# Designing a minibinder for a YCII-related protein

The target is a bacterial YCII-related domain-containing protein.

Target sequence: MKFLCIYKSSKPEGTPPTQREMAEMGKLIEESVKSGILISTEGCLPSAKGARVRLSSGKFTVTDGPFTESKEIVGGFALIRANSKEEAIEHTKDFLKIAGDGETEVRQIFEPTDFVAPGSEPNHESLVSQWTGESEED

Starting binder: SEEEHEQVKENLKIALPFYRKAKREGHLRLLLALIKTFKAMIFPWLMANPVPPEVQREADEFLRLVREAEEAEAAEQQ

All structures and outcomes described here are computed predictions, and none has been measured.

1. What happens with I42L, where the binder's helix 2 rests against target M22? Computed binding stays about the same, so the starting design remains the parent, the best design so far. Leucine keeps the M22 contact and also reaches target P17, but exchanging these similarly sized hydrophobic residues brings no clear benefit.

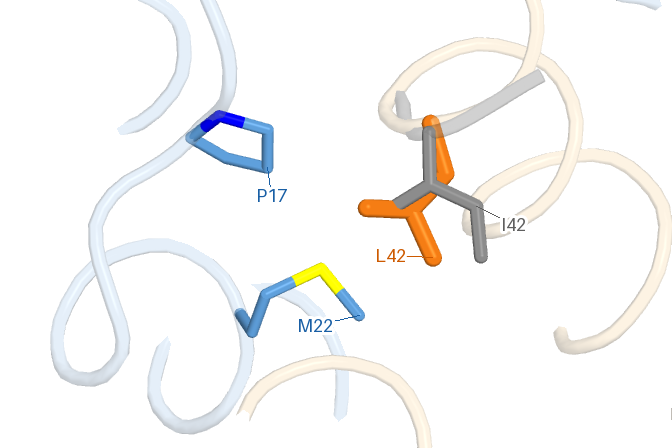
I42L beside target P17 and M22, with the old side chain in gray, the new one in orange and target residues in blue. Only one of the repeated predictions is pictured each time, with dashes for its possible hydrogen bonds; the text follows the consensus of the predictions, so the two can differ.

2. Binder A33, in helix 2, only grazes target I29, V33, L38 and T41, so what does A33I do? Predicted affinity is essentially unchanged, and alanine stays. Isoleucine packs against target I29 and V33, so a closer contact does not guarantee a gain.

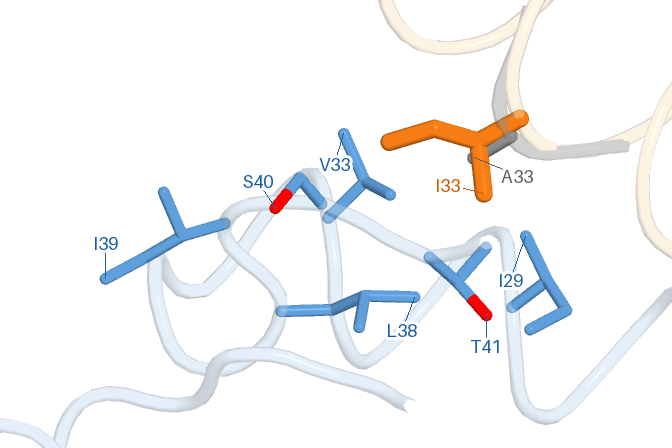
A33I with target I29, V33, L38 and T41.

3. How does T37V fare, given that this helix 2 threonine lies against target M25 and I29? The modelled interface holds steady, and the parent is kept. Valine has nearly the same shape and touches the same residues, suggesting that the hydroxyl matters little.

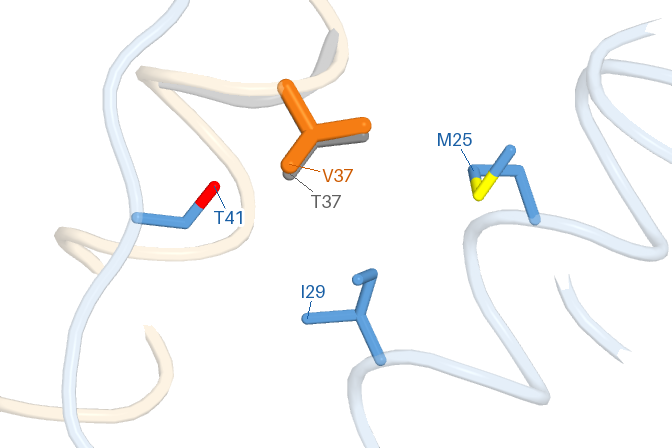
T37V with target M25, I29 and T41.

4. What follows from F38Y, which adds a hydroxyl to a helix 2 ring packed against target M22 and G26? Computed binding hardly moves, and the substitution is set aside. Tyrosine still packs on M22 and hydrogen bonds to the backbone of M22 and G26. Those bonds may only offset the cost of taking a hydroxyl out of water.

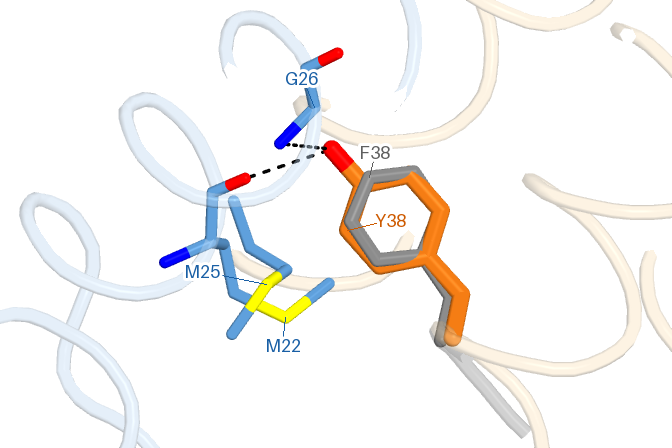
F38Y with target M22, M25 and G26.

5. In helix 1, binder E25 forms a salt bridge with target K34; what is the effect of E25Y? It is predicted to weaken binding and is dropped. Tyrosine finds no lasting contact, so the charge pair is apparently lost with nothing to replace it.

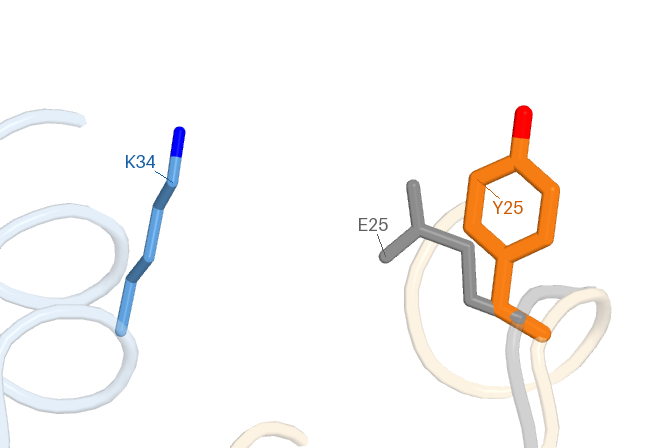
E25Y near target K34.

6. What about F18Y, at a helix 1 ring that lies across target A23, G26, K27 and E30? Predicted affinity is lower, so phenylalanine stays. Tyrosine hydrogen bonds to the backbone of A23, but its packing shrinks to G26. Accommodating the hydroxyl probably pulls the ring away from its broad contact.

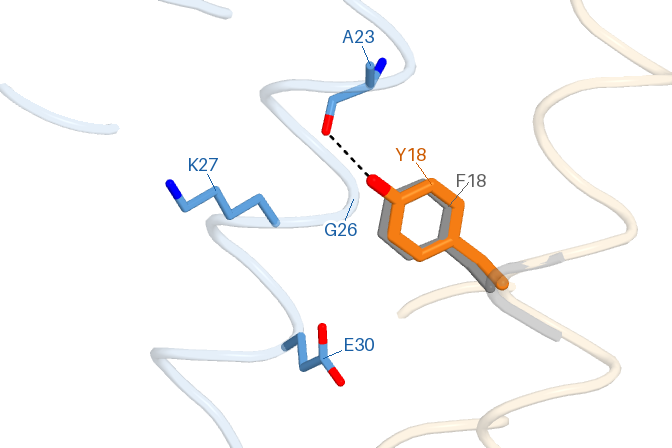
F18Y with target A23, G26, K27 and E30.

7. Binder P50 sits in a loop and has no stable contact with the target, so how does P50E turn out? Computed binding goes up, and this design becomes the parent. Glutamate makes no lasting contact either, so the contacts do not explain the gain.

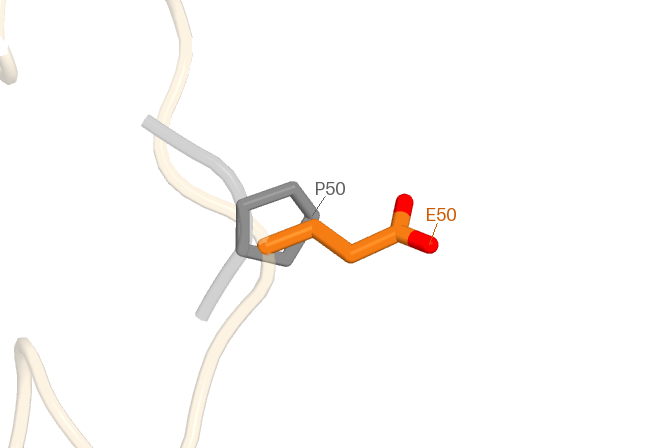
P50E, with no target residue close enough to be drawn.

8. What does H5N do at a helix 1 position with no persistent target contact? Predicted affinity stays level, and the parent is unchanged. Asparagine also stays clear of the target, which may be why either residue serves.

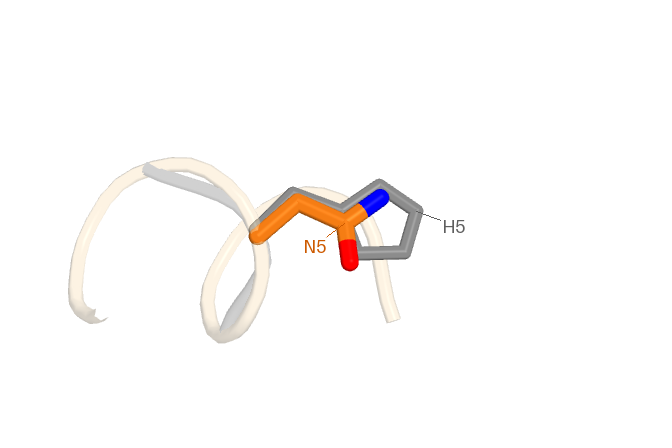
H5N, with no target residue near enough to show.

9. What happens when E4Q, F18V and R29A come together? In helix 1, E4 brushes target P16 and F18 covers the patch around target G26, while R29 in helix 2 hydrogen bonds to the backbone of target L38 and I39. The modelled interface deteriorates sharply, and all three are discarded. Q4 packs on P16, but V18 loses touch with the target, A29 only skims target V33, and binder E25 loses its salt bridge. The missing ring and backbone bonds are both plausible causes, which this round cannot separate.

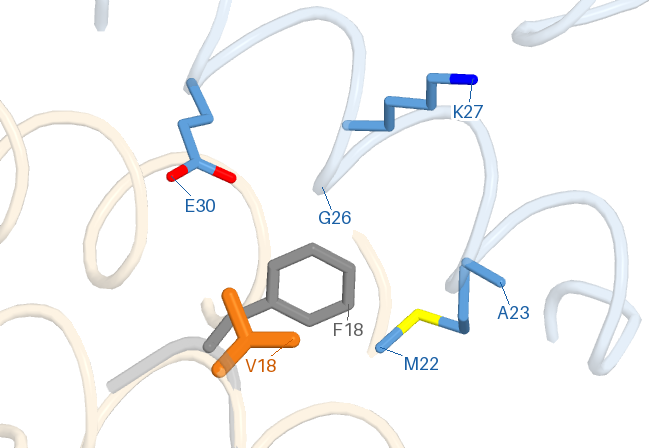
F18V with target M22, A23, G26, K27 and E30.

10. How does F18A fare alone, replacing the ring that spans target A23, G26, K27 and E30? Computed binding goes down steeply, and the parent stands. Alanine makes no steady contact, while binder Q7 loses its packing on target P16 and binder E25 its bridge to target K34. The ring seems to help seat the whole of helix 1.

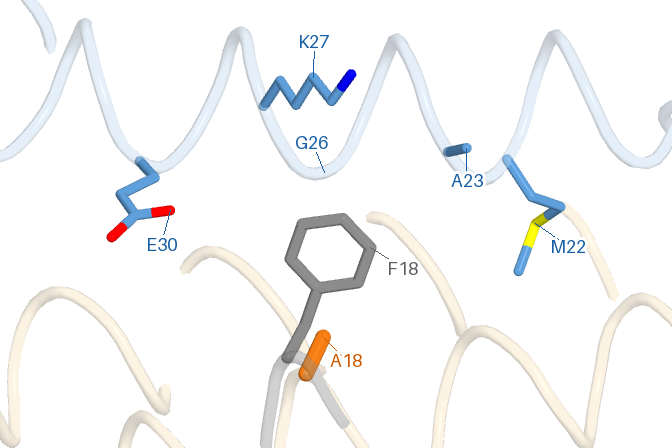
F18A with target M22, A23, G26, K27 and E30.

11. Binder L34, in helix 2, packs against target G26 and I29; what comes of L34G? Predicted affinity is much lower, so leucine is retained. Glycine scarcely reaches I29, and binder F18 slips off target A23 and K27. Leucine likely fills the space left by target G26, which has no side chain, and glycine may also loosen the binder's helix.

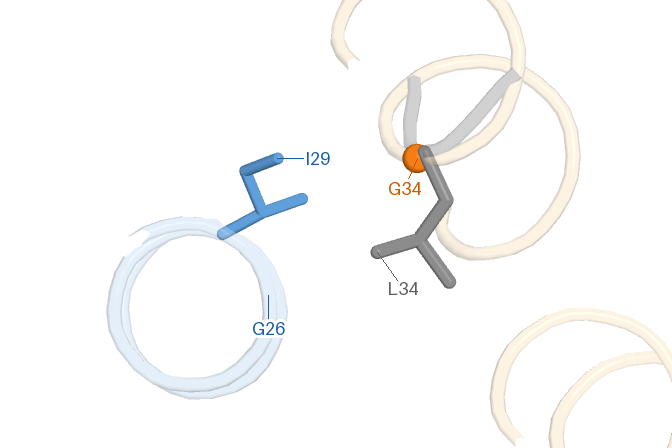
L34G with target G26 and I29.

12. What does T37A do to the site against target M25 and I29? The modelled interface deteriorates, and threonine stays. Alanine keeps the I29 contact but no longer packs on M25. Since valine was tolerated, this position appears to need bulk more than polarity.

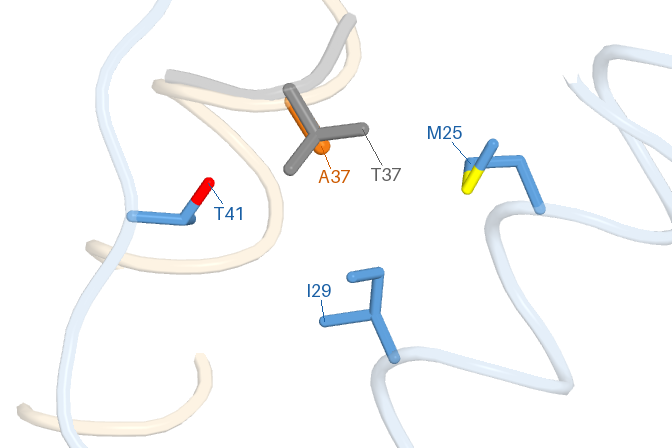
T37A with target M25, I29 and T41.

13. What results from combining Q7E, T37A and F38H? Q7, in helix 1, hydrogen bonds to the backbone of target P16 and P17, while T37 touches target M25 and I29, and F38 touches target M22 and G26. The set is predicted to weaken binding greatly and is not kept. E7 loses the backbone bonds, as expected of a carboxylate with no hydrogen to donate, and A37 again lets go of M25. H38 packs on M22 and M25 and bonds to the M22 backbone. The drop exceeds that of T37A alone, but the shares of Q7E and F38H are unknown.

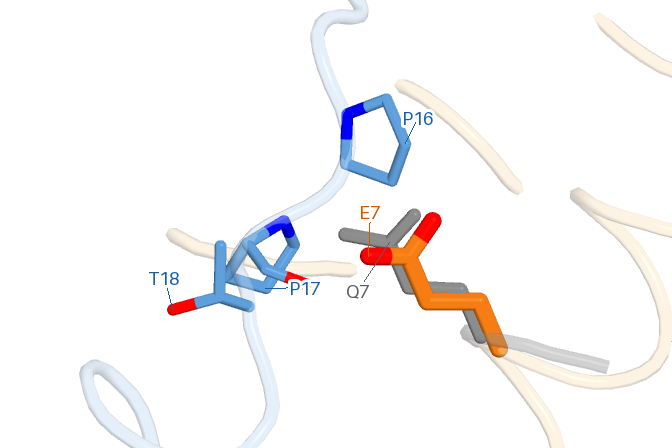
Q7E with target P16, P17 and T18.

14. How do N11G, K21Y and H27N fare together? In helix 1, N11 hydrogen bonds to the backbone of target P17 and packs on P17 and M22, while K21 pairs with target E30 but lies near the like-charged target K34. Loop residue H27 grazes target V33 and K34. The modelled interface improves, and all three pass into the new parent. Y21 packs on E30 and K34 and hydrogen bonds to K34, perhaps relieving repulsion and making up for the salt bridge that binder E25 now loses. G11 and N27 make only glancing contact, and binder Q7 shifts its packing from target P16 to P17 and T18. This round cannot apportion the credit.

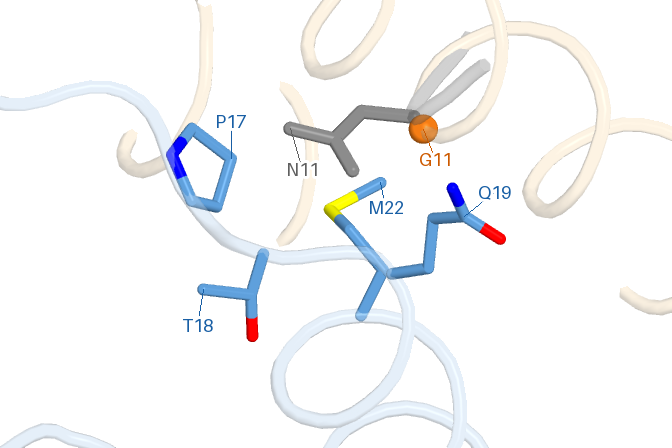
N11G with target P17, T18, Q19 and M22.

15. Binder G11 only skims target Q19 and M22, so what does restoring asparagine with G11N do? Computed binding goes down, and glycine remains. Asparagine regains its hydrogen bond and packing, but binder Q7 retreats from target P17 and T18 to P16. Glycine is therefore favored in this parent, possibly because it lets helix 1 settle closer to the target's loop.

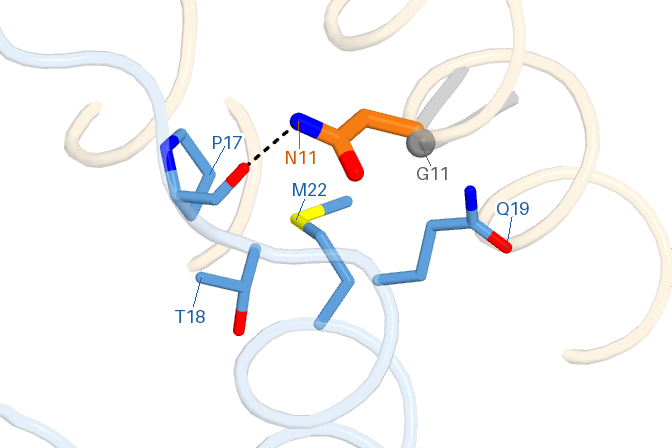
G11N with target P17, T18, Q19 and M22.

16. What does I42L do in the present parent, where isoleucine touches both target P17 and M22? Predicted affinity is higher, and leucine is kept. It touches the same residues, so the contacts alone offer no explanation. The same substitution was neutral in round 1, which suggests that its value depends on the rest of the binder.

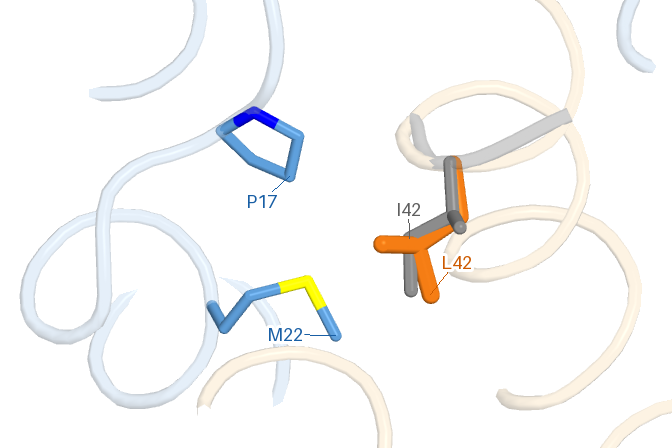
I42L with target P17 and M22.

The best design overall carries N11G, K21Y, H27N, I42L and P50E. Its interface is modelled with confidence, and its predicted binding is far better than that of the starting design.

Final binder: SEEEHEQVKEGLKIALPFYRYAKREGNLRLLLALIKTFKAMLFPWLMANEVPPEVQREADEFLRLVREAEEAEAAEQQ

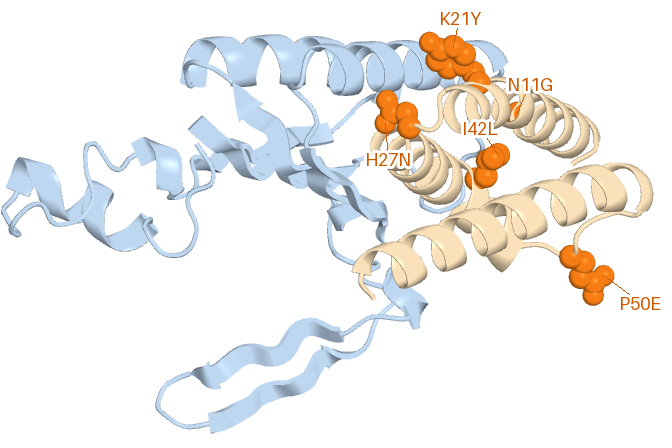
The whole final complex, with the target in pale blue, the binder in pale orange and side chains that differ from the start as orange spheres.

The predictions favor a binder that lays hydrophobic side chains along the target helix from M22 to E30. Binder F18 and L34, both against target G26, have the clearest support: position 18 prefers phenylalanine to tyrosine or a small residue, and position 34 suffers without its side chain. Position 37 needs the bulk of threonine or valine to reach target M25, and position 38 accepts phenylalanine or tyrosine. Binder I14, L30, M41, W45 and M47 add packing but were never varied.

Near the target loop from P16 to T18, the models favor glycine over asparagine at binder position 11 and, in the final setting, leucine at 42. They retain the backbone hydrogen bonds of binder Q7 and R29, though neither was changed alone. Target K34 appears to want a partner, either binder E25 through a salt bridge or binder Y21 through packing and a hydrogen bond. Glutamate at binder position 50 is favored for reasons that remain unclear.

The predictions argue against shrinking the central side chains, leaving target K34 unpartnered, or trading broad packing for a hydrogen bond.